# Reading a minibinder interface on a DUF3168 protein

The binder covers a mostly helical surface of a DUF3168 domain-containing protein from Roseobacteraceae. A nonpolar patch lies between a loop with exposed backbone groups at one end and a pair of aspartates at the other. All structures and binding outcomes here are computed predictions, and none comes from an experiment.

Target sequence: MEETLFQVLSPLGHPVVWGVFDEEQPYPQISLQQISGPGNHTLTGRGGIETARVQINVDAETYLDARDTAAQIALALEAIRNTGGIVRCYELNRRAAHSAADGDVIRRFSLDFKVRYRA

Starting binder, 67 residues: NQEEENEQALSNFRLPLIAILVGIIVVLYRMRKAGEISAEQEEKLIDDAKAALEKADEAFEEELRQQ

In silico complex, binder last:
């Protein structure tokens, strides 16, 4: 599941990581985090199909860069159909997050996806 | 085992198709930012690219089914 999501997002041409970046990277930056554990998917484990909730964060220098990158991520994930072990991805939420302070503030867009995949 | 081989072949075919679609989306976005196409043209061309890749996927799946 993780490898396929990484491979699908990498062609966007921005840094992509599971978790947090270990070193400075150019913006926009894309980070993925699984926010629901395997123990919560027992109700959906029928036939070897599991469900994960994945949060994807876009950090960028401007609101528009964050928003537009998030839209491109959603388009990329929408295209996945029985590919690399992923059955489908469903967008659950897309939201802006940013500080009220200006200047050095990094703008963030966050997406939540439900990922159905073969374990 | 033919079904398993076909599913693997479909998966191996689809991943590059998605990468191509993502590349097209990126190029079209850059063209819109540069003022070379409108937002409406960008949306139409993305839809056209999706349709073309869907046709390629259907054709490949049909070819596998006839084997």
């Amino acid at each position: 599941m993780e490898e396929t999501l990484f491979q699908v997002l990498s062609p966007l041409g921005h840094p992509v990581v599971w978790g947090v970046f270990d070193e400075e990277q150019p913006y926009p930056q894309i980070s993925l985090q699984q926010i629901s554990g395997p123990g919560n998917h027992t109700l959906t484990g029928r036939g070897g199909i599991e469900t994960a909730r994945v949060q994807i964060n876009v950090d960028a220098e401007t609101y528009l860069d964050a928003r537009d990158t998030a839209a491109q991520i959603a388009l990329a994930l929408e295209a996945i159909r029985n590919t690399g072990g992923i059955v489908r991805c469903y967008e659950l939420n897309r939201r802006a997050a940013h500080s009220a302070a200006d200047g050095d503030v990094i703008r963030r867009f966050s997406l939540d996806f439900k990922v159905r995949y073969r374990a | 085992n033919q079904e398993e081989e076909n599913e693997q072949a479909l998966s191996n075919f689809r991943l590059p198709l998605i990468a191509i679609l993502v590349g097209i989306i990126v190029v079209l976005y850059r063209m819109r930012k540069a003022g070379e196409i409108s937002a409406e043209q960008e949306e139409k061309l993305i839809d056209d690219a999706k349709a073309a890749l869907e046709k390629a996927d259907e054709a490949f799946e049909e070819e596998l089914r006839q084997q």

Helix 1 of the binder makes most of the starting contacts. Its I18, V22, I25 and V26 cover the nonpolar patch, while S11, R14 and L15 meet the target loop from R81 to G84, and Y29 reaches target D68. Each variant is made from, and compared with, the current lead, meaning the best design so far. Substitutions always refer to the binder.

## Variant 1

What happens when the starting design takes R14->L, V22->A and Y29->R?

Result: The combination is predicted to be strongly deleterious. The binder can no longer be placed reliably on the target. Originally, R14 hydrogen-bonds to the backbone of target R81 and N82, V22 rests against target P11, L12 and A76, and Y29 hydrogen-bonds to target D68. Disturbing all three regions probably costs too much, though no single substitution can be blamed.

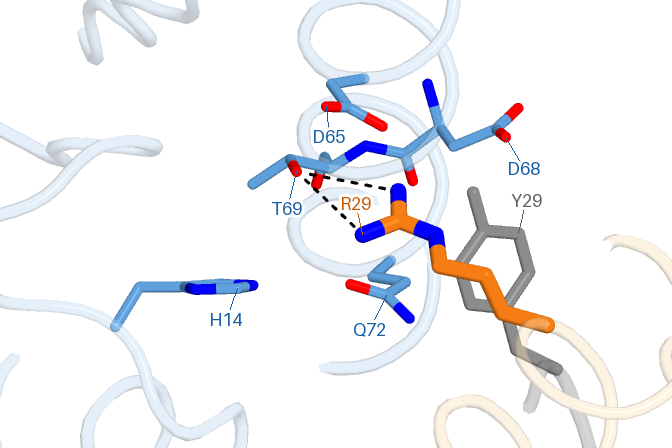
Y29->R is shown near target D65, D68 and Q72, with the old side chain gray, the new one orange and target residues blue. The close-ups each come from a single predicted structure, whose polar contacts are dashed; only those that persist from model to model count as bonds in the text.

## Variant 2

How does the binder fare with Y29->K and K50->R?

Result: This pair is expected to hurt. K29 replaces the tyrosine's hydrogen bond to target D68 with a salt bridge, while R50, on helix 2, loses the lysine's salt bridge to target E78. Binder K33 also pairs with D68, and binder A19 settles against target P11. These gains apparently fail to compensate, but the cost could lie with either substitution.

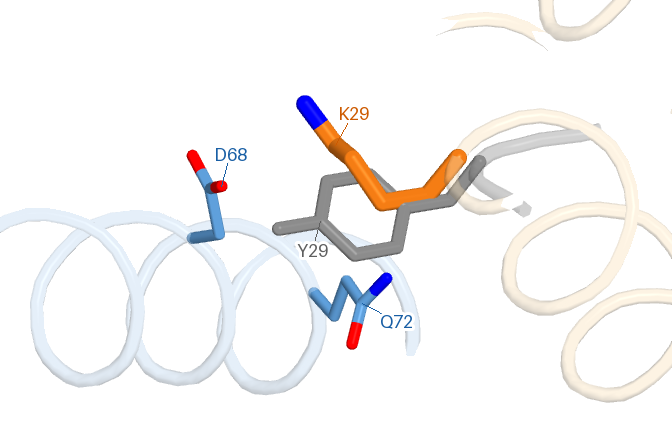
Y29->K is shown beside target D68 and Q72.

## Variant 3

What is the effect of L15->Y with A19->G?

Result: The change is predicted to be deleterious. Y15 keeps the leucine's contact with target T83, adds T4, Q7 and G84, and hydrogen-bonds to T4. G19, like the alanine, only grazes target P11, and binder R14 loses its hydrogen bond to target R81. Glycine may destabilize the helix enough to outweigh the added contacts, although its effect is not isolated.

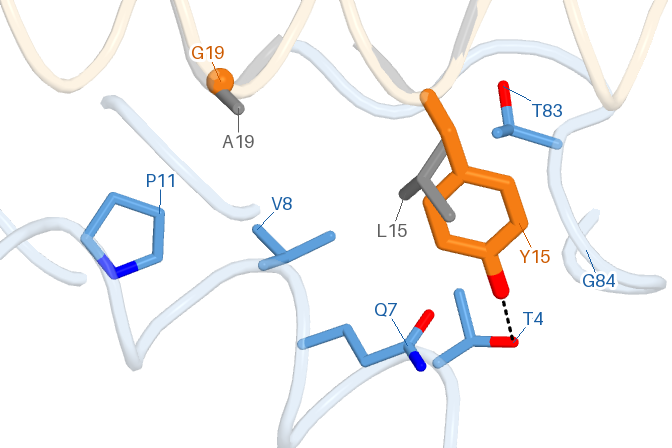
L15->Y and A19->G appear with target T4, Q7, P11 and T83.

## Variant 4

Do G23->R, K33->R and A56->L change the prediction?

Result: Together they are expected to help, and all three enter the current lead. Where G23 has no lasting contact, R23 lies against target P11 and hydrogen-bonds to its backbone. R33 turns a glancing contact with target D65 into a salt bridge. Position 56 stays off the interface. The new polar contacts plausibly contribute, as might replacing a glycine within a helix.

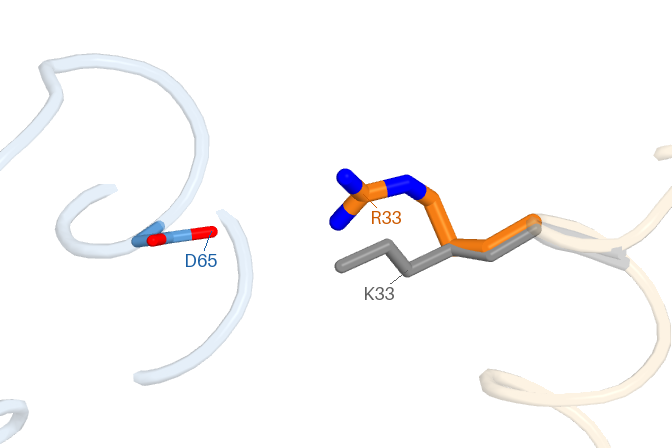
K33->R is shown next to target D65.

## Variant 5

What does R65->Q do on its own?

Result: It is predicted to be neutral and is not carried forward. This position lies near the end of binder helix 2, where neither arginine nor glutamine engages the target, so its charge seems to matter little.

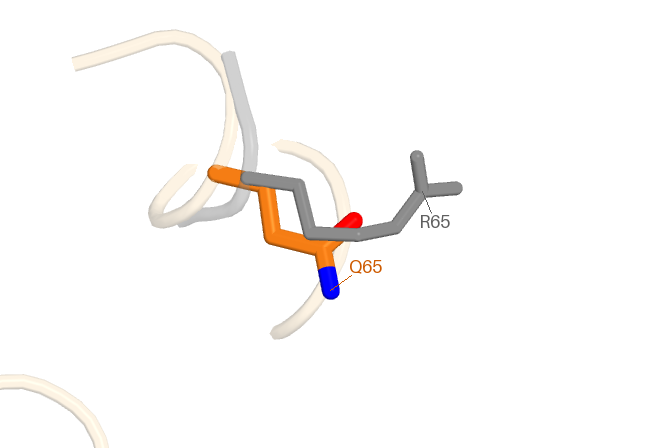
R65->Q is shown with no target residue close enough to draw.

## Variant 6

How do N1->S and P16->A compare with the current lead?

Result: The pair is predicted to be beneficial, and both are kept. Contacts do not explain the gain: neither position holds the target before or after, and binder R14 even loses its hydrogen bond to target R81. Proline lacks the backbone NH that helices use for hydrogen bonding, so alanine may steady helix 1, but a contribution from the terminal serine cannot be excluded.

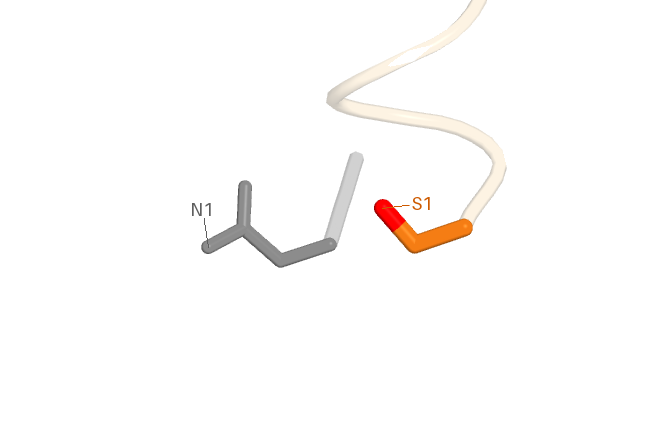
N1->S is shown with the old binder laid onto the new pose and no target residue within drawing range.

## Variant 7

What follows from S11->N and L15->M?

Result: Little change is expected, and the current lead stands. N11 hydrogen-bonds to the backbone of target G84, just as serine does. M15 retains the contact with target T83 and extends to Q7 and V8, so touching more of the target does not necessarily improve the prediction.

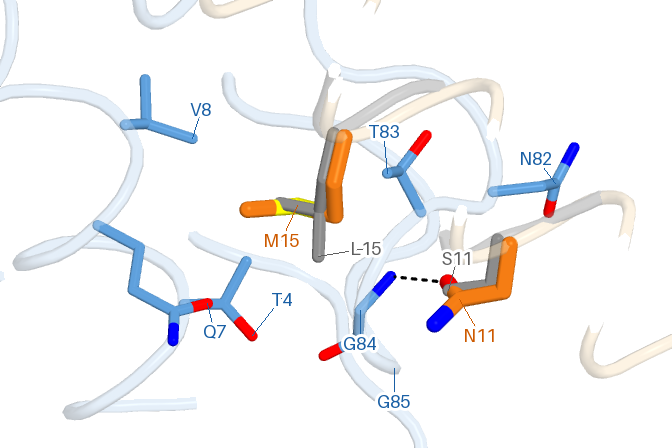
L15->M and S11->N appear with target Q7, V8, T83 and G84.

## Variant 8

How does the design respond to S11->H, A19->F and V22->W?

Result: These substitutions are expected to hurt badly, and no dependable binding arrangement emerges. In the current lead, S11 bonds to the backbone of target G84, while A19 and V22 both sit against target P11. Bulky rings may prevent the helix from approaching so closely, though their separate effects are unknown.

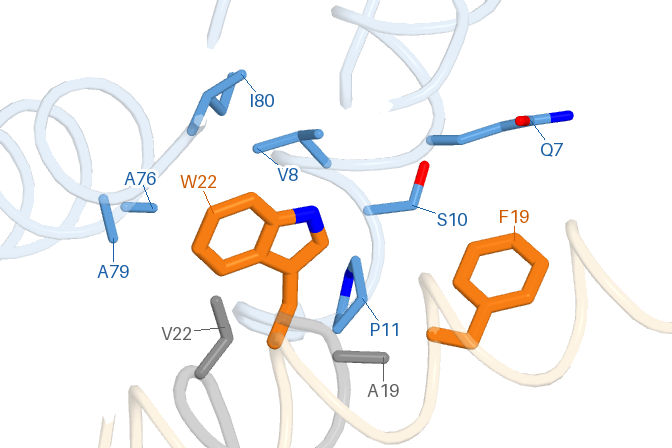
V22->W and A19->F are drawn with target V8, P11, A76 and I80.

## Variant 9

What is the outcome of L21->A with R32->Y?

Result: A large deleterious effect is predicted. L21 only brushes target A79, as R32 does target D68, and neither replacement keeps a stable contact. Such small losses do not explain the size of the drop. Leucine may shelter the edge of the nonpolar patch, or arginine may supply useful charge near the aspartates.

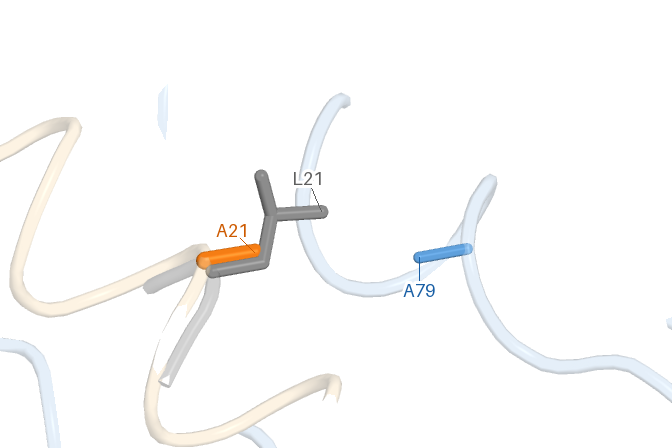
L21->A is shown opposite target A79.

## Variant 10

What does V22->G do by itself?

Result: The substitution is expected to hurt. Valine fits against target P11, L12 and A76, whereas glycine just skims the first two. The likely costs are unfilled space in the nonpolar patch and a more flexible helix.

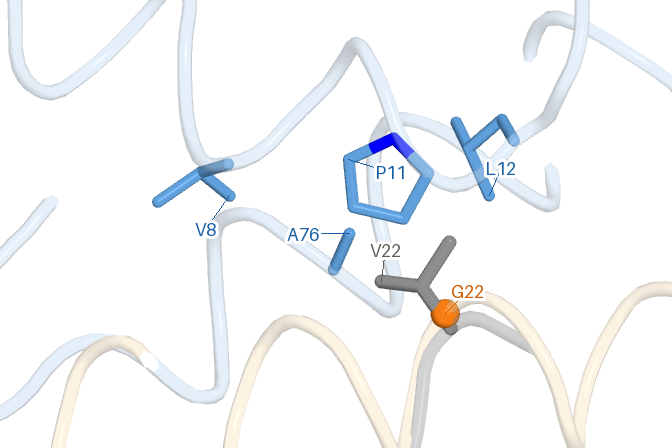
V22->G is shown among target V8, P11, L12 and A76.

## Variant 11

Does E54->D make a difference?

Result: The predicted effect is neutral, so E54 stays. Neither acid makes a lasting target contact from this position on helix 2, and shortening the side chain while keeping its charge appears to be tolerated.

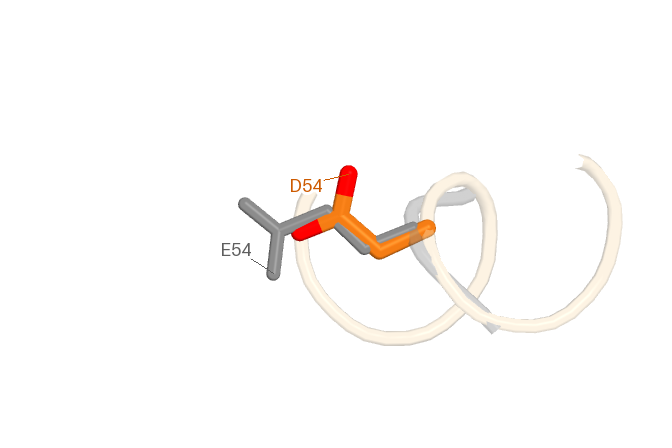
E54->D is shown without target residues, as none is near enough.

## Variant 12

Where do S11->M, L15->V and V22->E leave the design?

Result: The set is predicted to be highly deleterious, leaving the binder's placement uncertain. Glutamate puts a charge where valine meets target P11, L12 and A76, and burying it there is probably costly. The other substitutions may add to the damage by disturbing the hydrogen bond to target G84 and the contact with T83.

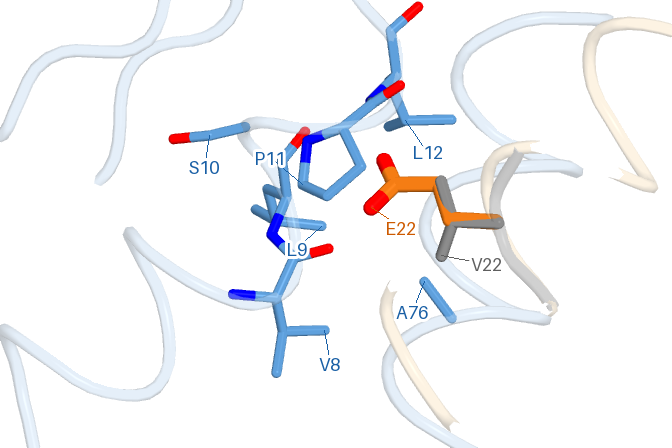
V22->E is shown near target P11, L12 and A76, with the variant laid onto the earlier design's pose.

## Variant 13

What comes of R14->Q, R23->I and R32->M?

Result: Replacing these arginines is expected to hurt severely, and the modelled complex becomes unreliable. In the current lead, R14 bonds to the backbone of target N82 and leans on T83, R23 contacts target P11, and R32 lightly touches target D68. Losing arginine's reach, hydrogen-bond donors or charge could matter at any of these sites.

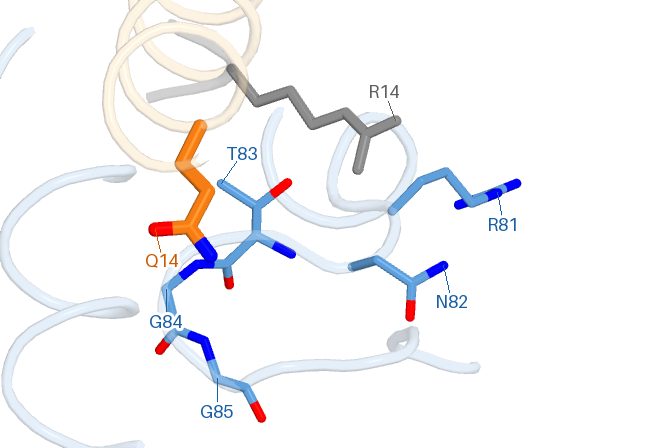
R14->Q is shown by target R81, N82 and T83, with the variant laid onto the earlier design's pose.

## Variant 14

How does R14->Q fare alongside V22->T?

Result: This pairing is predicted to be strongly deleterious. Q14 still touches target T83 but loses the hydrogen bond to N82. T22 keeps target P11 and L12 but loses A76. Glutamine may be too short for the loop backbone, and threonine, though shaped like valine, brings a hydroxyl into nonpolar surroundings. Either could dominate.

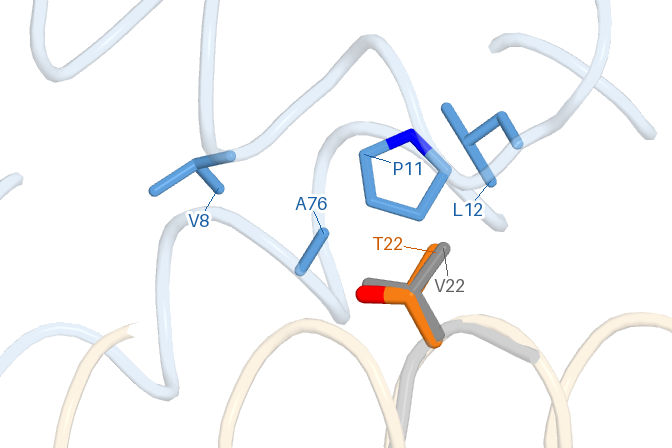
V22->T appears with target V8, P11, L12 and A76.

## Variant 15

What happens with I18->V and I25->W?

Result: The two are expected to hurt greatly. I18 spans target V8, A79, I80 and T83, but the shorter valine reaches only V8. W25 keeps target L75 and exchanges Q72 for A76. Both replacements are hydrophobic, which suggests that shape matters here as well as nonpolar character.

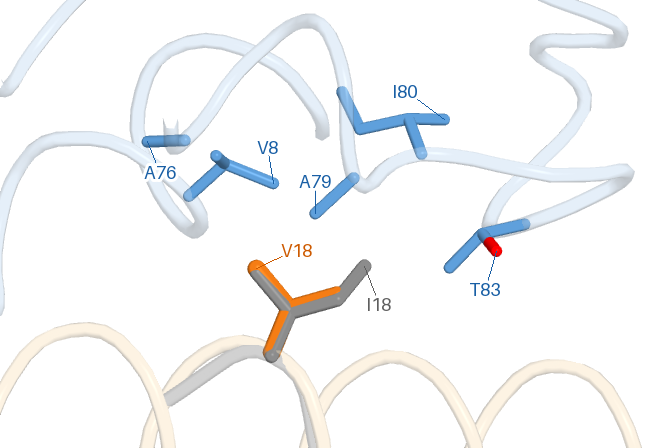
I18->V is drawn with target V8, A79, I80 and T83.

## Variant 16

What is the effect of Y29->N alone?

Result: It is predicted to be beneficial and joins the current lead. Like tyrosine, asparagine touches and hydrogen-bonds to target D68. Elsewhere, binder R14 regains its bond to the backbone of target R81, binder I18 loses contact with target T83, and binder R32 comes near the like-charged target R67. The smaller side chain may let the helix settle more favorably, though these mixed changes leave the cause uncertain.

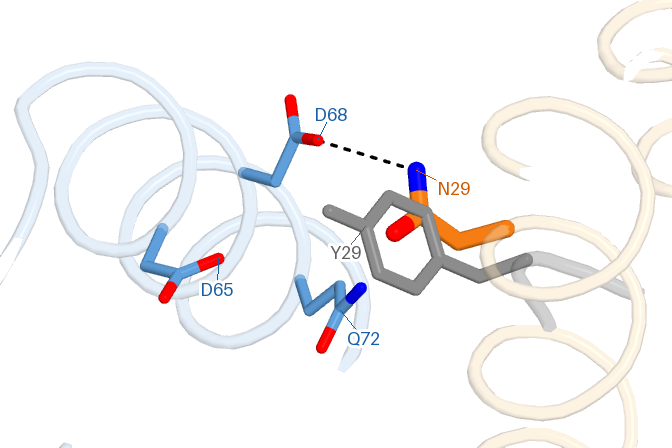
Y29->N is shown with target D65, D68 and Q72.

## The final design and what the target wants

Variant 16 is the best design overall and is predicted to be far better than the start. It carries N1->S, P16->A, G23->R, Y29->N, K33->R and A56->L.

Final binder: SQEEENEQALSNFRLALIAILVRIIVVLNRMRRAGEISAEQEEKLIDDAKAALEKLDEAFEEELRQQ

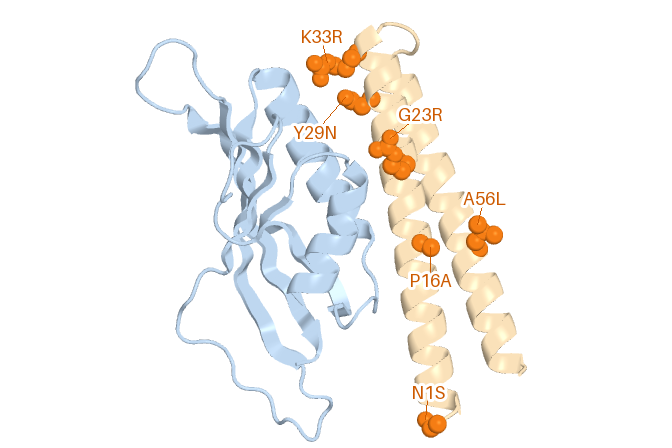
The whole final complex shows the target in pale blue and the binder in pale orange, with side chains that differ from the start as orange spheres.

The predictions favor a helix with medium-sized aliphatic side chains at the center of the interface. Binder I18 meets target V8, A79 and I80, and binder V22 meets target P11, L12 and A76. Beside them, I25 covers target Q72 and L75, V26 covers target L12, and the small A19 sits against target P11.

Polar groups hold the edges. At the target loop, the predictions favor arginine at binder position 14 for bonding to the backbone, and accept serine or asparagine at 11. Binder R23 bonds to the backbone of target P11. At the acidic end, asparagine is favored over tyrosine at 29, while binder R32 forms a salt bridge with target D68, and binder R33 pairs with target D65 and D68 and rests on L64.

The predictions argue against glycine at binder position 22. Evidence from combined substitutions also cautions against polar or bulky residues there, glycine or proline within helix 1, smaller side chains at 18 and 21, large rings at 19 and 25, and loss of the interface arginines. Conservative substitutions at positions 54 and 65, away from the target, are expected to change little.